# A nanobody against ribosomal protein uL6

The surface this nanobody covers on large ribosomal subunit protein uL6 is a largely nonpolar helix face, bordered by a strand and loops. Every structure and outcome described here is computed rather than measured.

Target sequence: MSRVGNRVLVVPAGVTVDISASNFVSVTGKLGKLERAFSPKVKITLQDNTLTTQRLNEEKATKQLHGTTNALLANMLKGVSEGFQINLEIKGVGYKAELKGNKLVVAAGYSHLVTLDIPSNVEVKVPKPVEISVKGIDKQAVGAFAAVVREIRKPNPYSGKGISYKGEKIRRKEGKTASK

Starting nanobody: QVQLVESGGGSVQAGGSLRLSCAASGKTFSLKAMGWFRQAPGKEREGVAALVRFIRLTYYADSVKGRFTVSLDNAKNTVYLQMNSLKPEDTALYYCAARNRYSLLGLDPDDIDYWGQGTQVTVSA

The predicted pose of the binder on its target:
């Protein structure tokens, strides 16, 4: 049973939603525009400044699409009006990040610097060498880029070194045991 | 599960071009990154080019930067490798690769969730 799909989404002030007959949805707000095609098995209705979703049958897959469609629409509304942000932090001697033009350059214990081209649909800032901020209107893009950065050097549970999400709980372990 | 099927390999003279294709089928919406590895005779399998789905973040090995371009057609679940200005040292078996998590540094062959069968590229002097 999908309770997420039954949510009524209020369209924020200044946001315009256009829904085509083919379930292509365009959402425009002060921060930008997002577009997405949705399954025709979920009806999307804009009325009285609200979005609602209705599944067209009771199949299990359609129930899942109903909740997913509603959640993605909610993310699109929030993205173009407020945006999304993920903050990362870096721990470890000599580990740091730096912006060079449109590239994020990370020192994380490799024999070379790791350089990532920053996608056009995310904004990256490095307020301090050990802090990385990823922002954008597309929740999936913000989340994906932040995940790539974290995967450069995942937190080591023994040393505490690595790149983590701000506020992420990292289980620390006392040195490696030799037990079998 | 996911199946990856490569095509587009072949023989070409140095300076030529080839375009490899890799069609993904099955549970393809779970894939987060896709790309290409290659293995020359007597060498380890190495990463060539990759992209992170949905954000168009790309990786290229230094040896192919500026010559190779990776791209993705999400509607067809197909990743492409455009190879220009080919050199004899590009001769290798090229494998399509995909994984279920976002990563570019995961170009270690042991970190790949799905492999294609490989397609041969031969560049003659």
């Amino acid at each position: 049973m999908s309770r997420v799909g039954n949510r009524v989404l209020v369209v924020p002030a200044g946001v315009t939603v256009d829904i085509s007959a083919s379930n292509f949805v365009s959402v425009t707000g002060k921060l930008g525009k997002l577009e997405r095609a949705f399954s025709p098995k979920v009806k999307i209705t804009l009325q009285d400044n609200t979005l609602t979703t209705q599944r067209l049958n009771e199949e299990k897959a359609t129930k899942q699409l109903h909740g997913t469609t509603n959640a993605l629409l909610a993310n699109m509304l929030k993205g173009v009006s407020e945006g999304f942000q993920i903050n990362l932090e870096i721990k470890g001697v000599g580990y740091k990040a730096e912006l060079k033009g449109n590239k994020l350059v990370v020192a994380a214990g490799y024999s070379h610097l790791v350089t990532l081209d920053i996608p056009s649909n995310v904004e990256v800032k490095v307020p301090k060498p050990v802090e990385i901020s990823v922002k954008g209107i597309d929740k999936q893009a913000v989340g994906a880029f932040a995940a790539v950065v974290r995967e450069i050097r995942k937190p080591n549970p023994y040393s505490g070194k690595g790149i983590s999400y701000k506020g992420e709980k990292i289980r620390r372990k006392e040195g490696k045991t030799a037990s079998k | 599960q996911v199946q990856l099927v490569e095509s587009g390999g072949g023989s070409v003279q140095a300076g030529g071009s080839l375009r490899l294709s890799c069609a993904a089928s099955g549970k393809t919406f779970s894939l987060k990154a896709m790309g290409w590895f290659r293995q020359a005779p007597g060498k380890e399998r190495e990463g060539v080019a990759a992209l992170v789905r949905f954000i168009r973040l790309t990786y290229y090995a230094d040896s192919v930067k500026g010559r190779f371009t990776v791209s993705l057609d999400n509607a067809k679940n197909t990743v492409y490798l455009q190879m220009n200005s080919l050199k004899p040292e590009d001769t290798a078996l090229y494998y399509c690769a995909a994984r279920n998590r976002y990563s570019l540094l995961g170009l270690d062959p042991d970190d790949i969730d799905y492999w294609g069968q490989g397609t041969q590229v031969t560049v003659s002097a």

Numbering is sequential along each chain and follows no antibody scheme. Initially, the binder's CDR2 loop sets Val52, Phe54, Ile55 and Leu57 along the target helix from Gln140 to Val148. In CDR3, Tyr102 covers the same helix, while Leu105 meets the target's Tyr110, Val114 and Ile152. Each round makes substitutions in the best design so far and is judged against it.

## Round 1: Phe54→Gly and Leu104→Ile

Binder Phe54 rests on target Gln140, and binder Leu104 grazes target Leu116. With these substitutions, predicted affinity decreases, and both are dropped. No reliable binding pose emerges. Losing the aromatic ring is a plausible cause, but the pair does not isolate it.

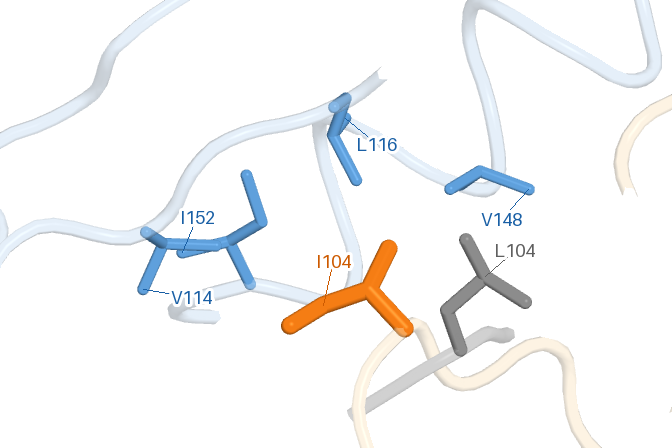
Leu104→Ile, with the old side chain gray, the new one orange, and target Val114, Leu116, Val148 and Ile152 blue. Here and below, any dashes link polar atoms that lie close in one sampled model; the text follows the consensus of the predictions, so the two can differ.

## Round 2: Phe54→Ser

This time only the ring lying against target Gln140 is replaced. For this variant, computed affinity declines, so Phe54 stays. The model cannot place the binder with confidence. A small polar side chain probably cannot replace the broad surface that phenylalanine offers the glutamine.

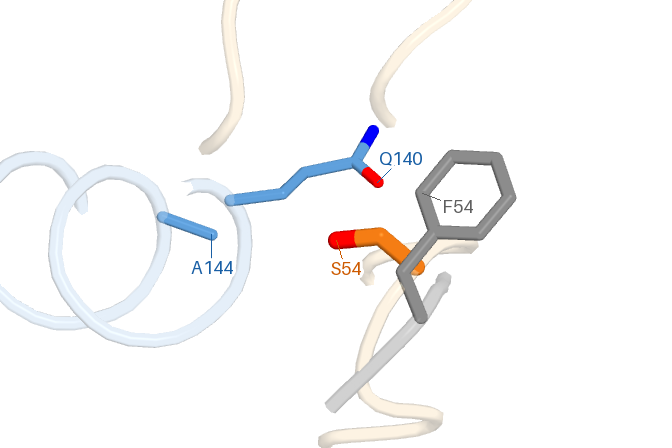
Phe54→Ser beside target Gln140 and Ala144.

## Round 3: Tyr102→Trp

Binder Tyr102 covers target Ala144, Ala147 and Val148. Following the substitution, predicted binding is reduced, and tyrosine is retained. The new contacts are uncertain. The larger indole may fit this shallow patch less well than a single ring.

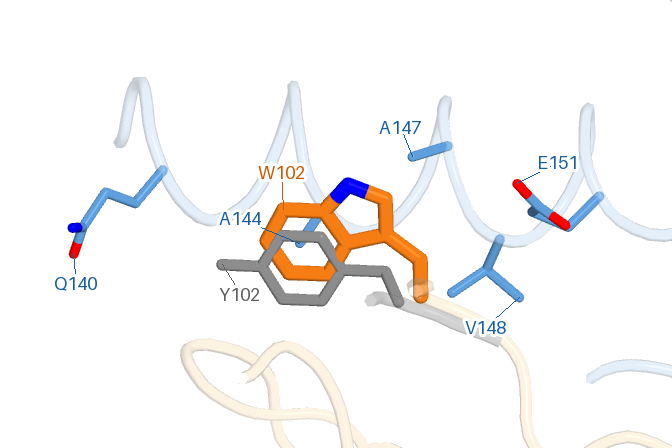
Tyr102→Trp with target Gln140, Ala144, Ala147, Val148 and Glu151.

## Round 4: Phe54→Thr and Ser103→His

Binder Phe54 lies on target Gln140, while binder Ser103 brushes target Val148 and Glu151. Consider this pair, which is predicted to worsen binding greatly and is discarded. No dependable pose results. Removing Phe54 probably hurts again, though histidine may add a penalty of its own.

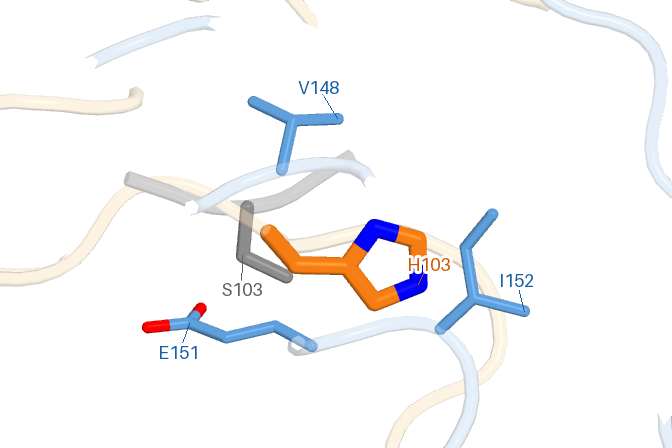
Ser103→His with target Val148, Glu151 and Ile152.

## Round 5: Arg101→Tyr

Binder Arg101 makes only glancing contact with target Glu151 and Lys154. With tyrosine there, affinity is expected to decrease, so arginine stays. The pose is unresolved, but the result suggests that attraction to the glutamate matters even without close packing.

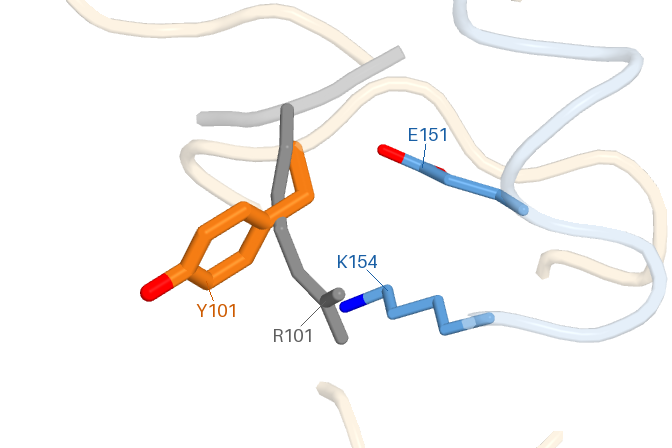
Arg101→Tyr near target Glu151 and Lys154.

## Round 6: Arg101→Leu

The same arginine, just within reach of target Glu151 and Lys154, now becomes aliphatic. For the leucine variant, modelled affinity declines sharply, and the starting design stands. Again there is no trustworthy pose. Both replacements remove the positive charge, and leucine also lacks any polar group to suit these charged surroundings, which may explain its larger cost.

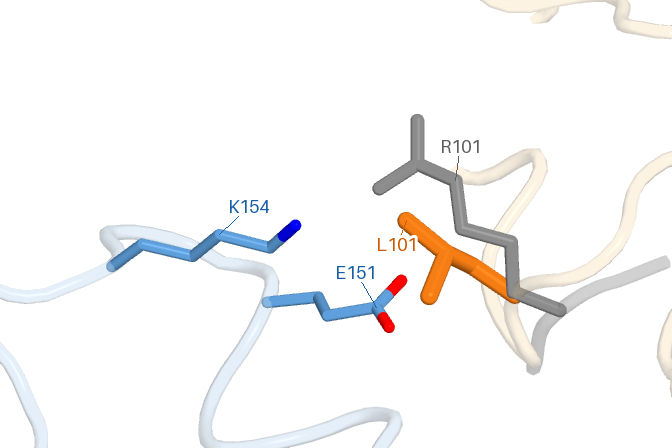
Arg101→Leu near target Glu151 and Lys154.

## Round 7: Arg56→Asp and Ser103→Arg

Binder Arg56 has no lasting contact with the target, and binder Ser103 skims target Val148 and Glu151. Following these substitutions, predicted binding is enhanced, and both are carried forward.

Asp56 lightly meets the target loop at Pro119 and Ser120, while Arg103 lies against target Glu151. A long cationic side chain suits that glutamate, and aspartate could accept hydrogen bonds from the loop. Either or both may supply the gain.

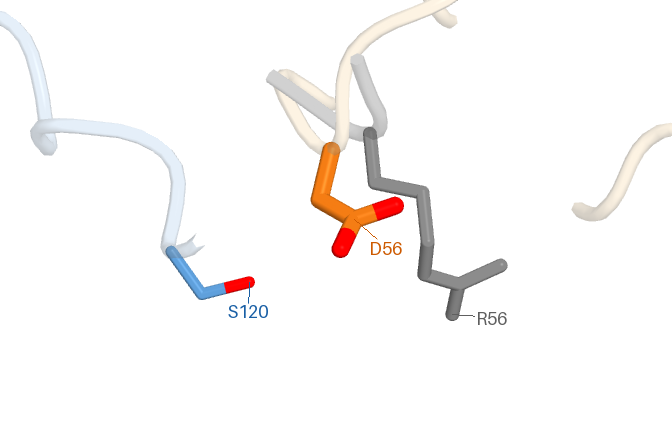
Arg56→Asp beside target Ser120.

## Round 8: Leu105→Ile and Gly106→Asp

In the best design so far, binder Leu105 no longer holds its initial contacts, and Gly106 has no regular partner. Consider this pair, which tends to leave computed binding about where it is and is not kept.

Ile105 settles against target Tyr110, Val114 and Ile152, and binder Leu57 regains contact with target Asp117. Asp106 remains unengaged. The added contacts do not explain the flat result.

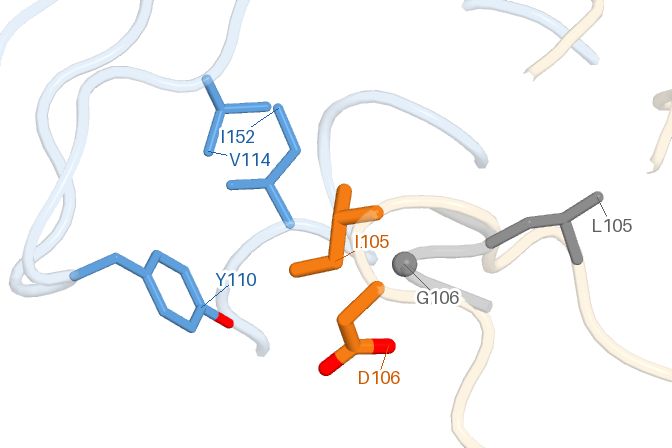
Leu105→Ile and Gly106→Asp with target Tyr110, Val114 and Ile152, the old binder superimposed on the new pose.

## Round 9: Phe54→Leu and Leu57→Tyr

Binder Phe54 sits on target Gln140, and binder Leu57 on target Val148. With both replaced, predicted affinity decreases steeply, and the pair is rejected. The binder's placement becomes uncertain. Position 54 may need a flat ring, or tyrosine may be too bulky at 57; the effects cannot be separated.

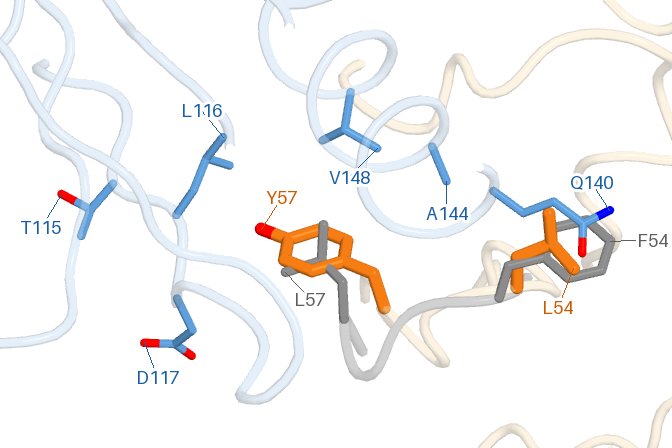
Leu57→Tyr and Phe54→Leu with target Thr115, Leu116, Asp117, Gln140, Ala144 and Val148.

## Round 10: Asp56→Ser and Tyr102→Pro

Binder Asp56 brushes target Pro119 and Ser120, and binder Tyr102 spans target Ala144, Ala147 and Val148. For this variant, computed affinity declines greatly, so neither substitution survives. No clear pose remains. Proline removes the aromatic surface and may distort CDR3, although losing the aspartate could also contribute.

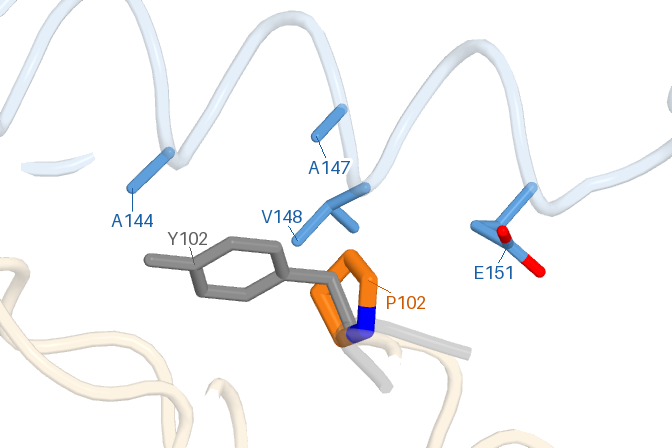
Tyr102→Pro with target Ala144, Ala147, Val148 and Glu151.

## Round 11: Ala33→Val and Leu105→Ile

Neither the binder's Ala33, in CDR1, nor its Leu105 touches the target consistently. Following these substitutions, modelled binding is enhanced, and both join the best design so far.

Ile105 again nestles against target Tyr110, Val114 and Ile152, a nonpolar cluster suited to a branched aliphatic side chain. Val33 gains no stable contact. Because the same isoleucine contacts bring no net gain in round 8, valine may help indirectly, perhaps by supporting the loops.

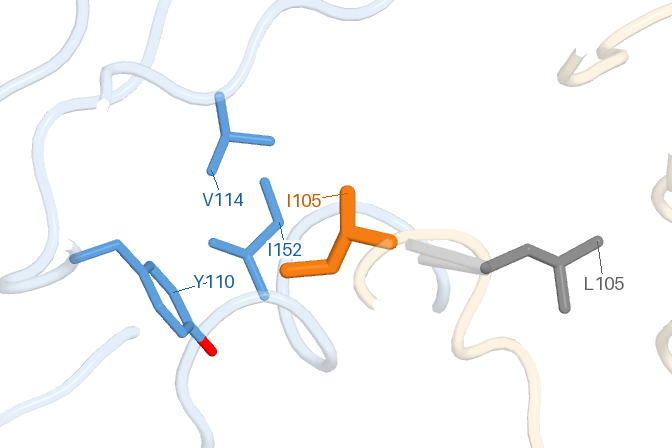
Leu105→Ile with target Tyr110, Val114 and Ile152, the old binder superimposed on the new pose.

## Round 12: Gly106→Asp and Pro109→Ala

Both of these binder residues lie in CDR3 without a persistent target partner. Consider this pair, which tends to improve predicted binding and is carried forward.

Neither new residue engages the target steadily, so contacts do not explain the gain. Replacing glycine and proline alters backbone flexibility and might favor the bound loop shape.

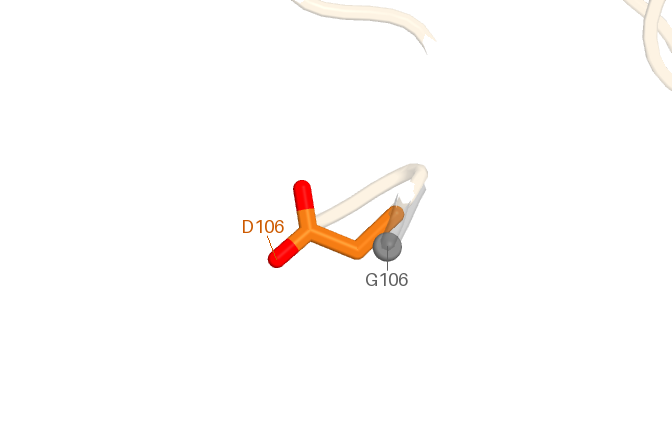
Gly106→Asp, with no target residue close enough to be drawn.

## Round 13: Leu31→Ile

Binder Leu31, in CDR1, makes no sustained contact with the target. With isoleucine there, affinity is expected to stay roughly put, and leucine is retained. Ile31 is equally unengaged, which probably explains why the exchange matters little.

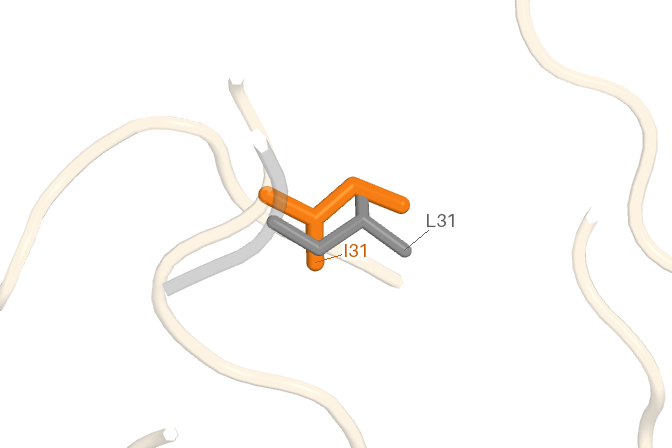
Leu31→Ile, with no target residue near enough to appear.

## Round 14: Leu57→Tyr and Tyr102→Asn

Binder Leu57 now contacts target Asp117, Phe145 and Val148, while binder Tyr102 covers target Ala144, Ala147 and Val148. For this variant, predicted affinity declines sharply, and both substitutions are dropped.

Tyr57 trades the helix for target Leu116 and Asp117, hydrogen bonding to the latter's backbone. Asn102 keeps only target Ala147. Binder Arg101 loses a salt bridge to target Glu151, and binder Arg103 loses hydrogen bonds to target Tyr110 and the Glu151 backbone. These losses apparently outweigh the gains, which include a hydrogen bond from the binder's Phe54 backbone to target Asn121.

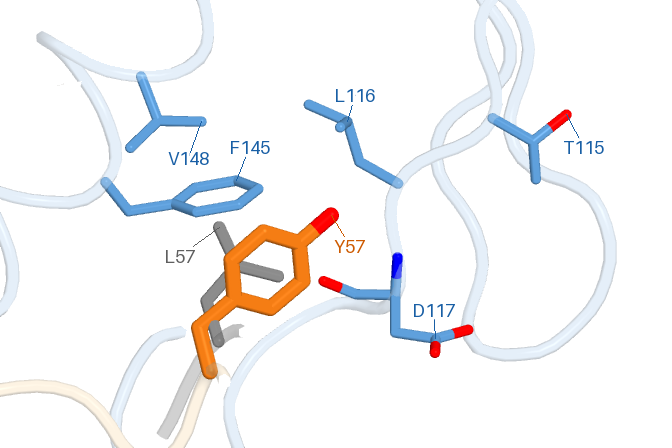
Leu57→Tyr with target Thr115, Leu116, Asp117, Phe145 and Val148.

## Round 15: Leu104→Ile

Binder Leu104 has no firm target contact at this stage. Following its replacement, computed binding is enhanced, and isoleucine is kept.

Ile104 just reaches target Leu116 and Val148. Branching nearer the backbone may improve the fit or steady the loop. The result also points to Phe54→Gly as the likely liability in round 1, although the surrounding sequence differs.

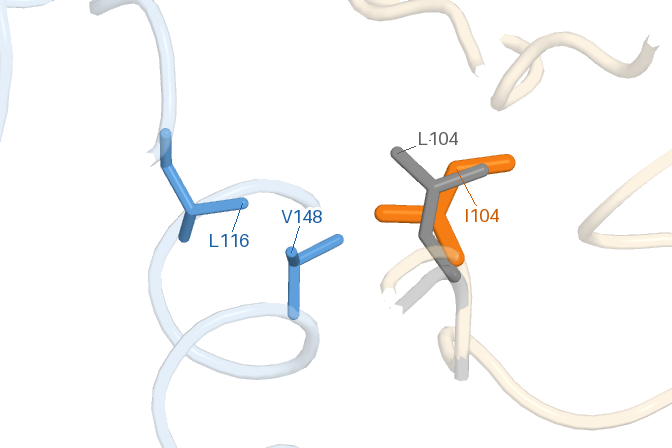
Leu104→Ile beside target Leu116 and Val148.

## Round 16: Tyr102→Trp and Arg103→Glu

Binder Tyr102 rests on target Ala144, Ala147 and Val148. Binder Arg103 lies along target Glu151, hydrogen bonding to its backbone and to target Tyr110. Consider this pair, which is predicted to worsen binding greatly and is rejected.

Trp102 retains the same partners, but Glu103 forfeits the hydrogen bonds and brings a negative charge close to target Glu151. Binder Arg101 and Ile105 also lose their packing against target Glu151 and Tyr110, respectively. Repulsion probably contributes, though tryptophan alone is unfavorable in round 3.

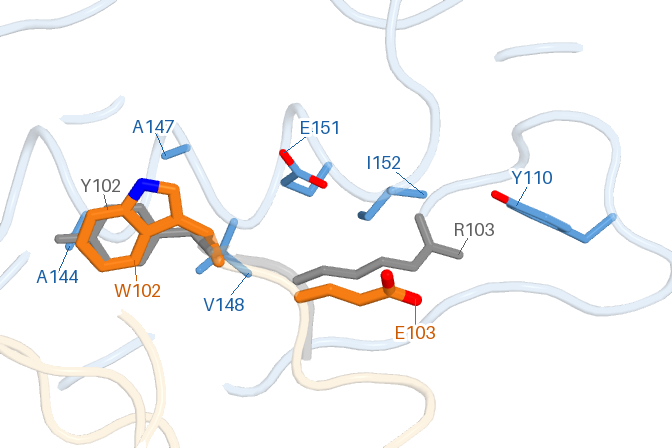
Tyr102→Trp and Arg103→Glu with target Tyr110, Ala144, Ala147, Val148, Glu151 and Ile152.

## What this surface favors

The best design overall comes from round 15 and is predicted to bind far better than the start, with a confidently modelled interface. It carries Ala33→Val, Arg56→Asp, Ser103→Arg, Leu104→Ile, Leu105→Ile, Gly106→Asp and Pro109→Ala.

Final nanobody: QVQLVESGGGSVQAGGSLRLSCAASGKTFSLKVMGWFRQAPGKEREGVAALVRFIDLTYYADSVKGRFTVSLDNAKNTVYLQMNSLKPEDTALYYCAARNRYRIIDLDADDIDYWGQGTQVTVSA

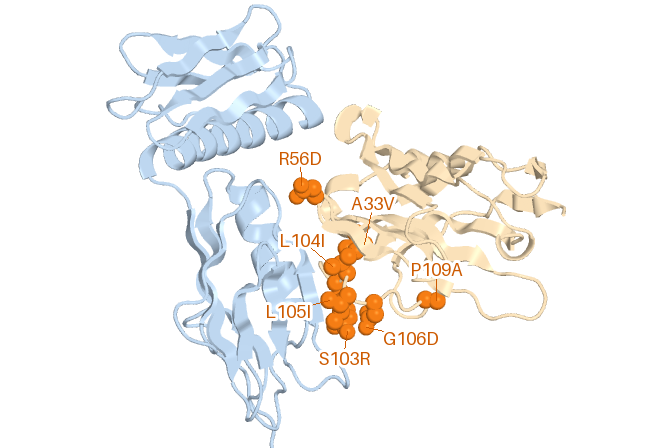
The whole final complex, with the target pale blue, the binder pale orange, and side chains that differ from the start as orange spheres.

The predictions favor a nonpolar center. The binder's aromatic Phe54 covers target Gln140, and its Tyr102 covers target Ala144, Ala147 and Val148. Its aliphatic Val52, Ile55 and Leu57 complete the helix contact, with Ile104 at the margin and Ile105 against target Tyr110, Val114 and Ile152.

Around that center they favor complementary polar groups. Binder Arg101 forms a salt bridge with target Glu151 despite the target's nearby Lys154. Binder Arg103 hydrogen bonds to target Tyr110 and the Glu151 backbone, and binder Asp56 to the side chain and backbone of target Ser120.

The predictions disfavor losing the binder's ring at 54, enlarging the ring at 102, or removing the charge at 101. On the weaker evidence of paired substitutions, they also disfavor tyrosine at 57, nonaromatic residues at 102, and an acid at 103 facing the target's glutamate.